# Design review: a nanobody against a CENP-V/GFA domain protein

The starting design was a nanobody (VHH) modelled against a CENP-V/GFA domain-containing protein from unclassified Acidobacteriota. The target sequence may cover only one domain of that protein. Nothing here was measured: all structures and binding outcomes are computed predictions.

Target: MTVSKQTRHEGSCLCGCVRFRVEGPVGNMSSCHCTDCRKNSGAAFVTYVEAPKRAFAYVKGADLIQTHRAESGTTRAFCRTCGSTLACYVDSDDLIEIAAATLDTPIDLRPEYHIYVRSKVPWFDIQDGKPQHRTTSSAGS

Starting binder: EVQLVESGGGLVQAGGSLRLSCVASGITIGNAYLAWYRQPPGNERDWVATIDSDGTLYADSVKGRFTVSRDNAKNTLYLQMNSLEPEDTATYYCWDMFRNIWGQGTLVTVSS

Folding the sequences together gives this model.
């Protein structure tokens, strides 16, 4: 699993009122094609990086954060002012999935694999040559 | 129902100390990602410190002066504030970041 070289990462929402920070590296960069990610974003897929929950903090606009818990148990945190989803996570895990495109700090990572391709939209073709998992990489797809 | 209740705020002179408490119900704080935030008058909420099972992180402005701890038996998070400065004047909030549950806050006023 490739991790970033940077020792601190910053990111923000569309309107700039929410800002977050990650102490230490981010890694495990992947693209999720699941229905929840597609419905939340309105995009063909969402690309994430991972970090420990303990390394993540909202440093500005924490009171503007709103959350939605999906039936799957996944919680998505978004700015209630502009609607940007910044991260998602589950209660039972010590990792947070950060929407990679919300990072302002440049990262030297590339997406390494696709998950939930069984739910991929038919009008988008994956052409990056990376592994494609029907569900998750750890469950053998 | 998950609730967080802060207490221990008050008026203190510069250089003094206070200890704030955040009593949790409906969750077990040993498994939670809890944080202290503060809101100076007329300003936004600023991050102060975060604690989990593995350690603590502090904002640069409070390092060496503030200490977070917890008592799992009392389900209570503490913020020990030493060497207080007038710039520390704020309403202090306890937040369960990932459940998005805020306490009501406790006011700390540091006079010069």
């Amino acid at each position: 699993m490739t991790v970033s070289k940077q020792t601190r990462h910053e990111g923000s929402c569309l309107c700039g009122c929410v800002r977050f920070r990650v102490e230490g590296p981010v890694g495990n960069m992947s693209s999720c094609h699941c229905t929840d990610c597609r419905k939340n974003s309105g995009a063909a897929f969402v690309t994430y990086v991972e970090a420990p929950k303990r390394a993540f903090a909202y440093v500005k606009g924490a009171d503007l954060i709103q959350t939605h818990r999906a039936e799957s148990g996944t919680t998505r945190a978004f700015c209630r002012t502009c609607g940007s989803t910044l991260a998602c996570y589950v209660d039972s895990d010590d990792l947070i999935e950060i929407a990679a495109a919300t990072l302002d700090t440049p990262i030297d990572l590339r997406p390494e694999y696709h998950i939930y391709v069984r739910s991929k939209v038919p009008w988008f073709d994956i052409q990056d040559g990376k592994p494609q998992h029907r569900t998750t990489s750890s469950a053998g797809s | 129902e998950v609730q967080l209740v802060e207490s221990g705020g008050g008026l203190v002179q510069a250089g003094g100390s206070l200890r704030l408490s955040c009593v949790a119900s409906g969750i077990t704080i040993g498994n939670a990602y809890l944080a202290w935030y503060r809101q100076p008058p007329g300003n936004e909420r600023d991050w102060v410190a975060t604690i989990d099972s593995d350690g603590t992180l502090y904002a640069d402005s409070v390092k060496g002066r503030f200490t977070v701890s917890r008592d799992n038996a009392k389900n209570t998070l503490y913020l020990q504030m030493n060497s207080l400065e007038p710039e520390d004047t704020a309403t202090y909030y306890c937040w369960d970041m990932f459940r998005n549950i805020w306490g009501q806050g406790t006011l700390v006023t540091v006079s010069s």

Numbering is sequential along each chain and follows no antibody scheme. The binder lay across several target strands and adjoining helices. In CDR3, Phe98 sat against target Lys53, Tyr89 and Ile96, Met97 against Phe56 and Tyr58, and Asn100 hydrogen-bonded to the backbone of target Ile65. Tyr33 in CDR1 rested on target Lys53 and Arg54, while Asp54 in CDR2 formed a salt bridge with that arginine. Binder Tyr37, Trp47, Trp95 and Trp102 covered the target stretch from Ala57 to Ala62.

Each variant was built from and compared with the best design up to that point, called the parent sequence.

## 1. p.Phe98Ile + p.Asn100Gly

This variant's affinity was estimated to be far lower than that of the parent sequence. At CDR3 position 98, isoleucine touched target Tyr89 and Asp91 but lost Lys53, Ile96 and the backbone hydrogen bond to Tyr89. Gly100 made no lasting contact, giving up target Ile65 and Thr67. Both mutations shrank CDR3 side chains, and either could have loosened the loop.

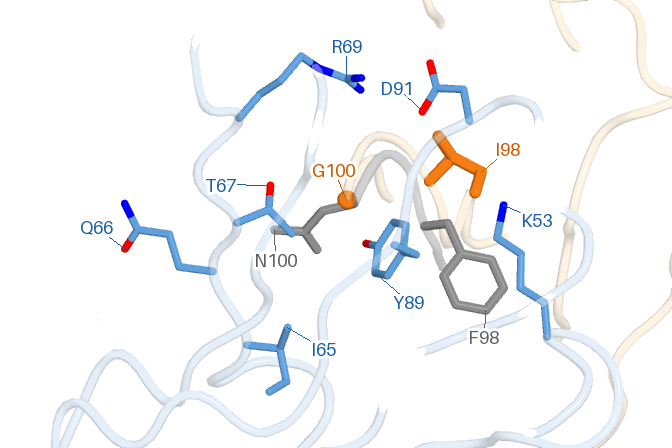
Close-up of p.Phe98Ile + p.Asn100Gly with target Lys53, Ile65, Thr67 and Tyr89, showing old side chains in gray, new ones in orange and target residues in blue. Only one of the repeated predictions is pictured each time, with dashes for its possible hydrogen bonds; some don't hold up in repeat predictions, and the text doesn't count them.

## 2. p.Asp52Gln + p.Asn100Arg

For predicted binding, this pair was very harmful. In the parent sequence, CDR2 Asp52 lay against target Arg54 and Asn100 bonded to the Ile65 backbone. The variant could not be placed reliably, so losing an acid beside an arginine and crowding position 100 remained only possible explanations.

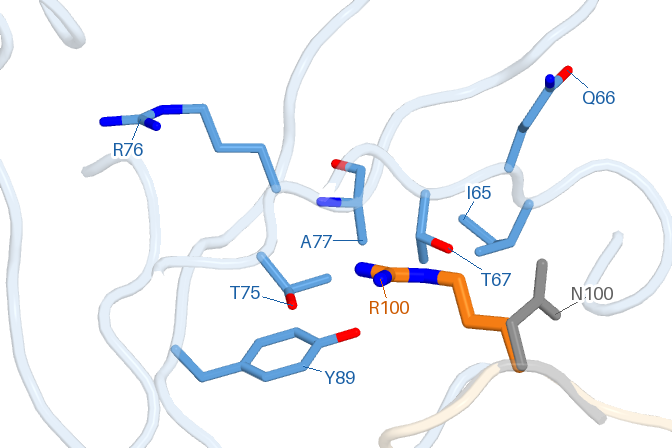
p.Asn100Arg laid onto the parent's pose, with target Ile65, Gln66, Thr67 and Tyr89.

## 3. p.Phe98Ile + p.Asn100Asp

After these mutations, the binder was predicted to hold the target much more loosely than the parent sequence did. No dependable complex emerged. Unlike asparagine, aspartate has no side-chain donor for a backbone carbonyl, which may have cost the bond to target Ile65. Phenylalanine's broad contact at 98 was removed too, so neither mutation could be singled out.

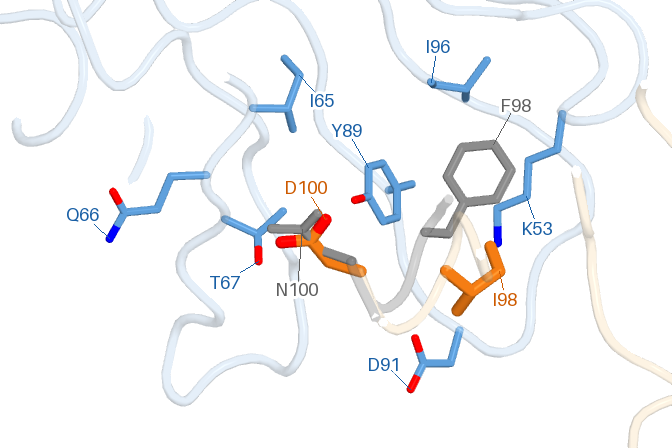
p.Phe98Ile + p.Asn100Asp laid onto the parent's pose, with target Lys53, Ile65, Tyr89 and Ile96.

## 4. p.Asp54Gly + p.Phe98Leu

Modelled in complex with the target, this variant was seemingly a stronger binder. Gly54 gave up the salt bridge and only grazed target Arg54, while Leu98 kept Lys53 and Tyr89 but not Ile96. Binder Tyr33 gained hydrogen bonds to the backbones of target Lys53 and Phe56, and Tyr37 settled against Tyr58. The smaller residues may have let the binder seat better, though their contributions could not be separated. Both were carried forward.

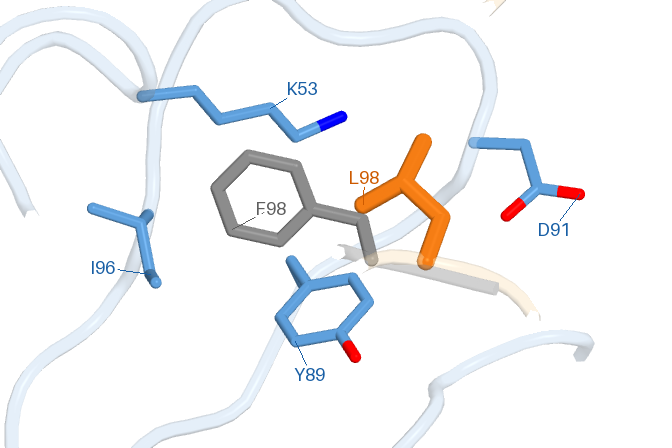
p.Phe98Leu with target Lys53, Tyr89, Asp91 and Ile96.

## 5. p.Thr50Ser + p.Leu98Arg

In terms of predicted binding, this pair was a large step backward, and its position on the target was uncertain. CDR2 Thr50 had only brushed target Ala57, whereas Leu98 had lain against Lys53 and Tyr89. A positive charge near that lysine was a plausible but unproven cause.

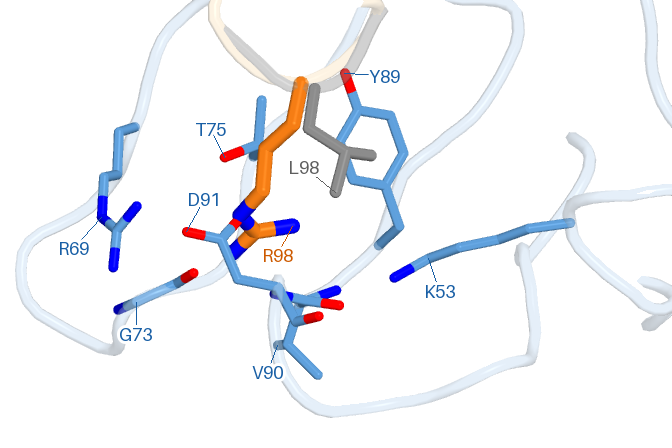
p.Leu98Arg laid onto the parent's pose, with target Lys53, Arg69, Tyr89 and Asp91.

## 6. p.Tyr33Asp + p.Trp95Met

As a result of these mutations, computed affinity decreased sharply, and no trustworthy binding mode remained. Tyr33 had packed against target Lys53 and Arg54 and made backbone-directed hydrogen bonds, while CDR3 Trp95 had covered target Tyr58 and Ala62. A short acid and a flexible methionine probably could not replace both aromatic surfaces.

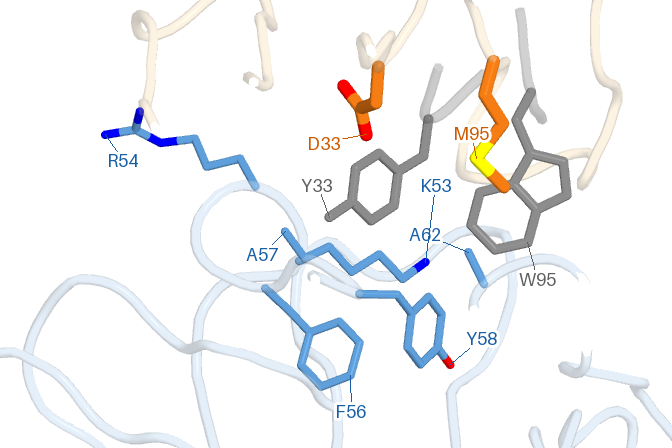
p.Tyr33Asp + p.Trp95Met with target Lys53, Arg54, Tyr58 and Ala62.

## 7. p.Leu98Tyr

The p.Leu98Tyr variant's affinity was estimated to be lower than that of the parent sequence. Tyrosine touched target Lys53 and Tyr89, as leucine had, but neighbouring binder Met97 lost its backbone hydrogen bond to Tyr89. In this setting, the larger ring seemed to disturb the loop without finding new partners.

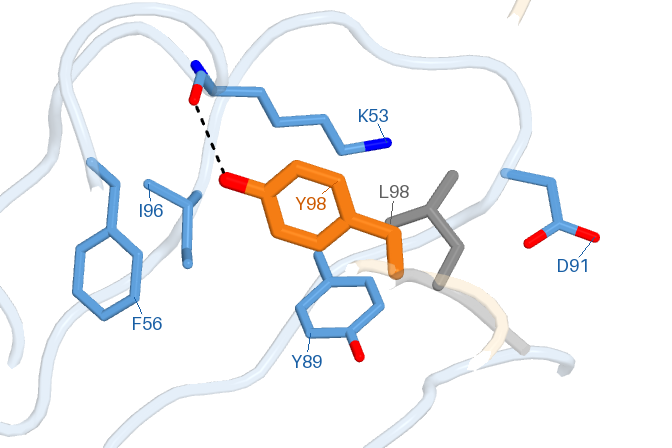
p.Leu98Tyr with target Lys53, Phe56, Tyr89 and Ile96.

## 8. p.Gly55Leu + p.Asn100Asp

For binding to the target, this pair was predicted to be severely harmful, and the model gave no reliable arrangement. CDR2 Gly55 had scarcely met target Arg54, but its flexibility may have mattered to the loop. Aspartate at 100 again put the bond to target Ile65 at risk.

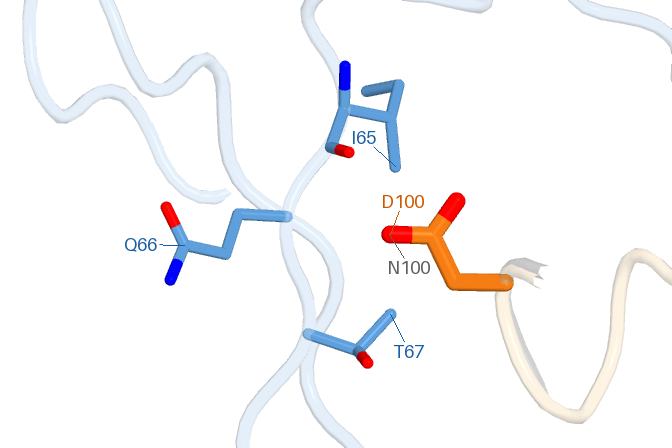
p.Asn100Asp laid onto the parent's pose, with target Ile65, Gln66 and Thr67.

## 9. p.Leu98Met + p.Asn100Ile

After these mutations, the modelled binder held on more loosely than the parent sequence. Met98 kept target Lys53 and Tyr89 and added a backbone hydrogen bond to the latter. Ile100 rested on target Thr67 but could not replace asparagine's bond to Ile65. Binder Tyr33 also lost its bonds to the target backbone, suggesting that the added contacts did not repay the lost polar anchors.

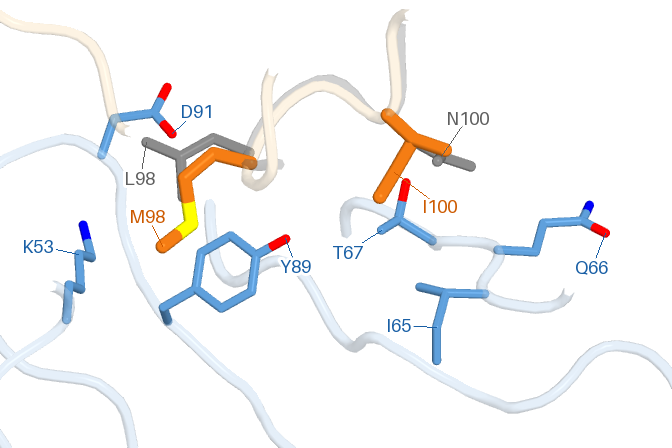
p.Leu98Met + p.Asn100Ile with target Lys53, Ile65, Thr67 and Tyr89.

## 10. p.Met97Ile + p.Leu98His

In the modelled complex, this variant was seemingly a weaker binder. Ile97 kept the backbone bond to target Tyr89 but left Tyr58. His98 hydrogen-bonded to target Lys53 and Asp91 and stayed against Tyr89. Elsewhere, CDR2 gained contacts with target Lys53 and Arg54, while binder Asp46 lost a salt bridge to Lys60. These mixed changes did not clearly explain the decline.

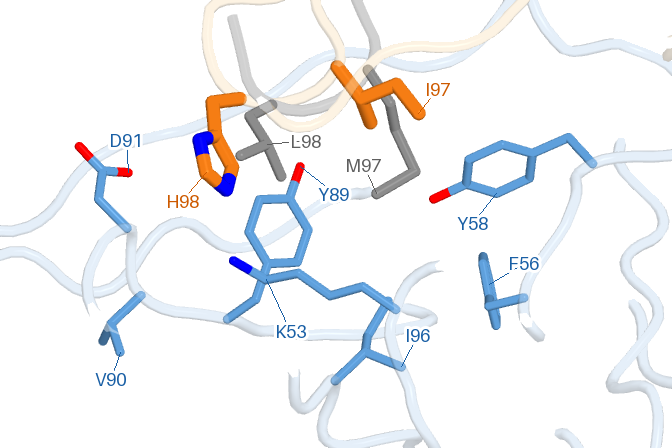
p.Met97Ile + p.Leu98His with target Lys53, Tyr58, Tyr89 and Asp91.

## 11. p.Gly54Asp + p.Leu98Asp

In terms of computed binding, this pair was a step backward from the parent sequence. Asp54 regained its salt bridge with target Arg54, and Asp98 formed one with Lys53. However, each also approached a target acid, Asp94 and Asp91 respectively. Binder Tyr33 traded its bonds to target Lys53 and Phe56 for contacts with Ser92 and Asp93. On this surface of mixed charge, repulsion may have offset the salt bridges.

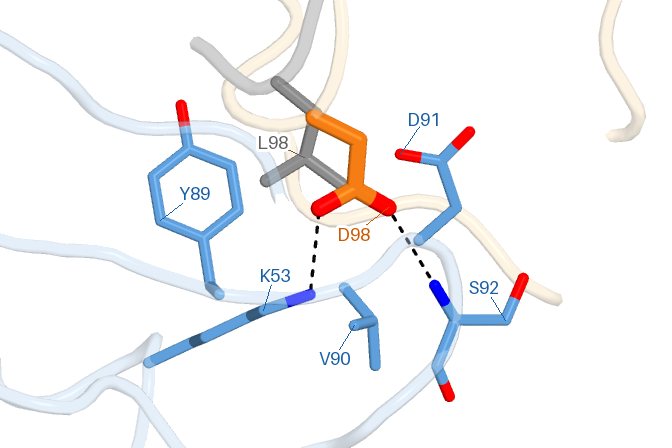
p.Leu98Asp with target Lys53, Tyr89, Asp91 and Ser92.

## 12. p.Met97Gln

As a result of p.Met97Gln, predicted affinity increased. The polar glutamine kept the backbone bond to target Tyr89 and gave up methionine's packing against Tyr58. Binder Tyr33 now reached target Tyr89, Thr50 reached Arg54, and Asp52 reached Lys53, although Tyr33's bond to Phe56 and Asp46's salt bridge to Lys60 were lost. The benefit seemed indirect, but variant 10 had shown several of the same shifts, so the contacts explained it only partly. Gln97 was carried forward.

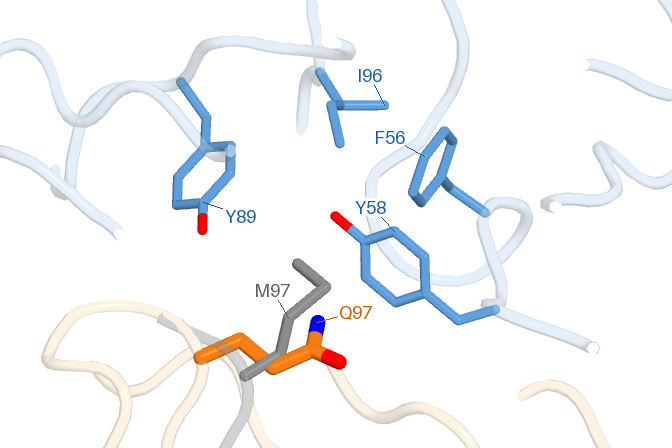
p.Met97Gln with target Phe56, Tyr58, Tyr89 and Ile96.

## 13. p.Gly54Thr + p.Gly55Gln

This variant's affinity was estimated to be far below that of the parent sequence, with no credible placement on the target. The backbone of Gly54 had been hydrogen-bonded to target Asp94, and Gly55 had lightly touched Arg54. Replacing both glycines may have restricted the CDR2 turn or crowded it against the target.

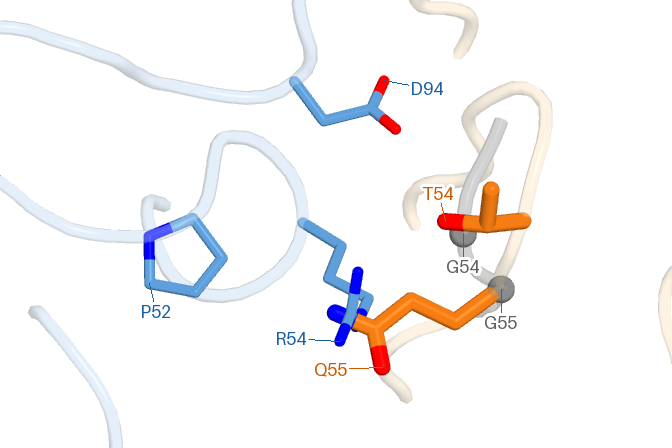
p.Gly54Thr + p.Gly55Gln laid onto the parent's pose, with target Pro52, Arg54 and Asp94.

## 14. p.Asn31Asp

For predicted binding, p.Asn31Asp was harmful. CDR1 Asn31 had only skimmed target Asp91, and aspartate made no persistent contact. Binder Tyr33 left target Tyr89 and Asp52 left Lys53 and Asp94, although Gln97 gained Tyr58. Repulsion from target Asp91 could account for the shift.

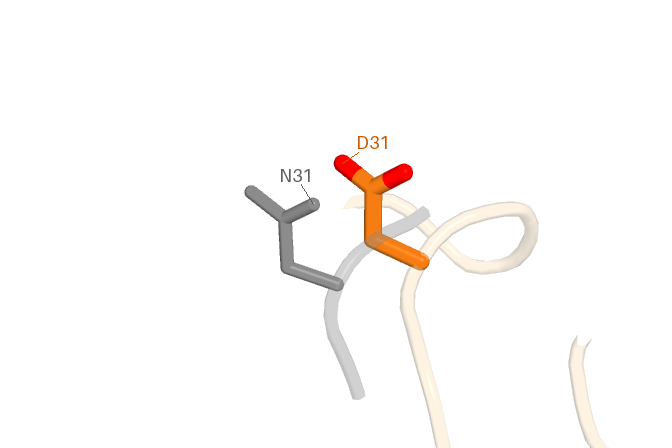
p.Asn31Asp, with no target residue close enough to be drawn.

## 15. p.Leu98Tyr

After p.Leu98Tyr, now alongside Gln97, the binder was predicted to grip more loosely than the parent sequence. Leu98 had lain against target Tyr89 and Asp91, with a backbone bond to Arg69. Tyrosine instead packed against target Lys53, Tyr89 and Ile96, hydrogen-bonding to the first two, and the binder shifted. Binder Tyr33 lost its Lys53 bond and its Tyr89 contact, suggesting that the two tyrosines competed for one patch.

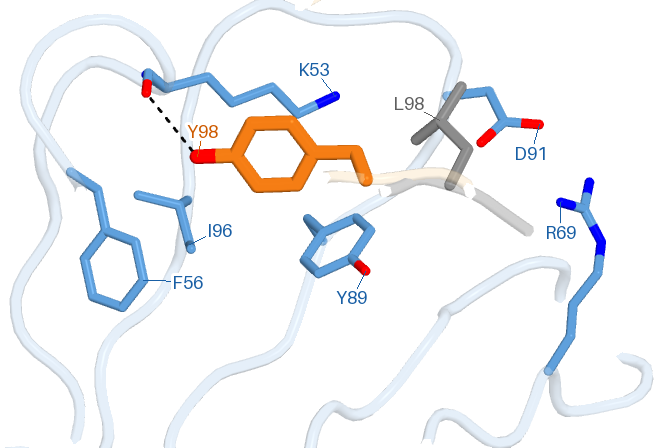
p.Leu98Tyr with target Lys53, Arg69, Tyr89 and Ile96.

## 16. p.Tyr33Trp

Modelled with the target, the p.Tyr33Trp variant was seemingly no different as a binder. Tryptophan kept the bond to the target Lys53 backbone and the packing on Lys53 and Tyr89, and extended to Ile96. Binder Ser53 and Gly54 lost their backbone bonds to target Asp94, perhaps cancelling that gain. The parent sequence was retained.

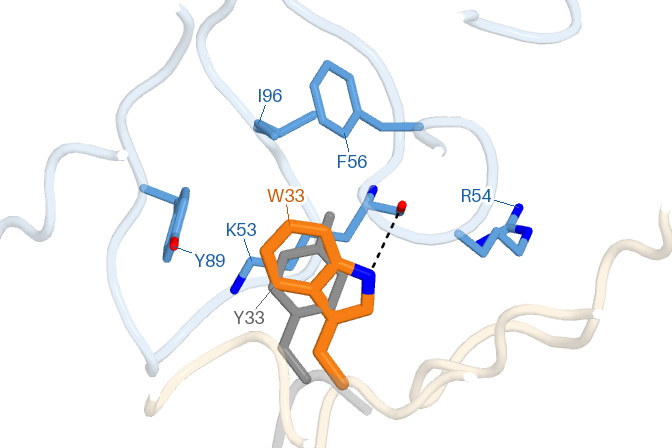
p.Tyr33Trp with target Lys53, Tyr89 and Ile96.

## 17. p.Tyr33Trp + p.Leu98Tyr

In terms of predicted binding, this pair was an improvement over the parent sequence. Trp33 again covered target Lys53, Tyr89 and Ile96. Tyr98 stayed on the Asp91 side, where leucine had been, packing against target Arg69, Tyr89, Val90 and Asp91 and hydrogen-bonding to the Gly73 backbone. Binder Asp52 lost target Lys53, and Asn100 lost a bond to Gln66.

Neither mutation had helped this parent alone. The likely explanation was that tryptophan filled the Lys53 and Ile96 patch, steering tyrosine to a neighbouring site where its ring and hydroxyl were both useful. Both were kept.

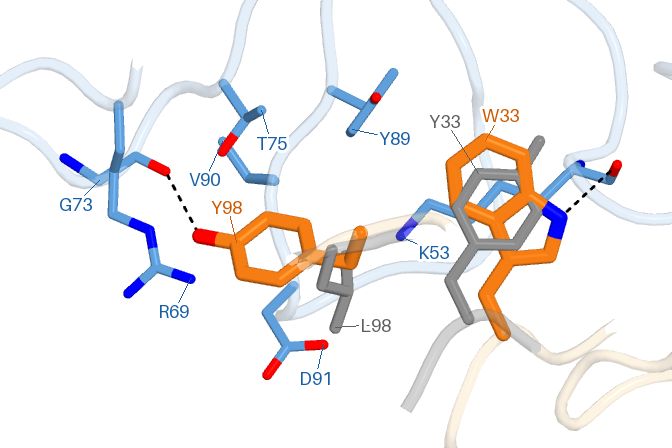
p.Tyr33Trp + p.Leu98Tyr with target Lys53, Arg69, Gly73, Tyr89 and Asp91.

## What the predictions favored

Variant 17 was the best design overall, with a confidently modelled interface and far better predicted binding than the start. Its net changes were p.Tyr33Trp + p.Asp54Gly + p.Met97Gln + p.Phe98Tyr.

Final binder: EVQLVESGGGLVQAGGSLRLSCVASGITIGNAWLAWYRQPPGNERDWVATIDSGGTLYADSVKGRFTVSRDNAKNTLYLQMNSLEPEDTATYYCWDQYRNIWGQGTLVTVSS

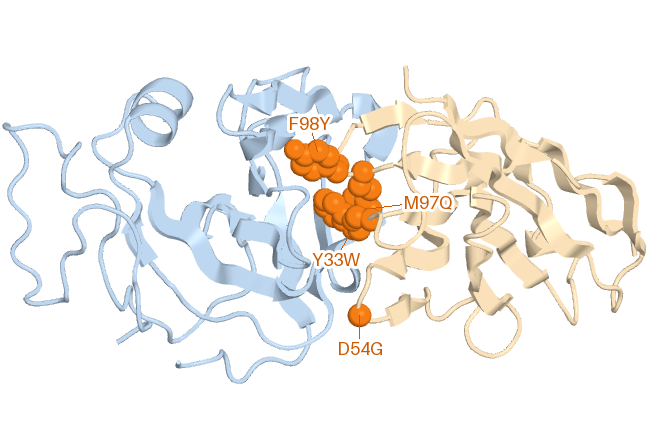
The whole final complex, with the target in pale blue, the binder in pale orange and side chains that differ from the start as orange spheres.

The predictions favored two aromatics sharing the surface around target Tyr89: binder Trp33 toward Lys53 and Ile96, and Tyr98 toward Arg69 and Gly73. With tyrosine at 33, leucine was the better partner at 98. Glutamine was preferred to methionine at 97.

The best model also retained binder Tyr37, Trp95 and Trp102 over the target's Tyr58 and Ala62 patch, and Asn100 against the Ile65 backbone. Every variant that replaced Asn100 fared worse, though each carried a second mutation. In CDR2, glycines at 54 and 55 accompanied Asp52 pairing with target Arg54 and Ser53 bonding to Asp94. Binder Arg99 and Asp60 made salt bridges with target Asp91 and Arg8, but neither position was varied.

The predictions argued against adding acids near target Asp91 and Asp94 and, less directly because the mutations came in pairs, against charge at binder position 98, larger residues in the CDR2 glycine turn, and removing the aromatics at 33 and 95.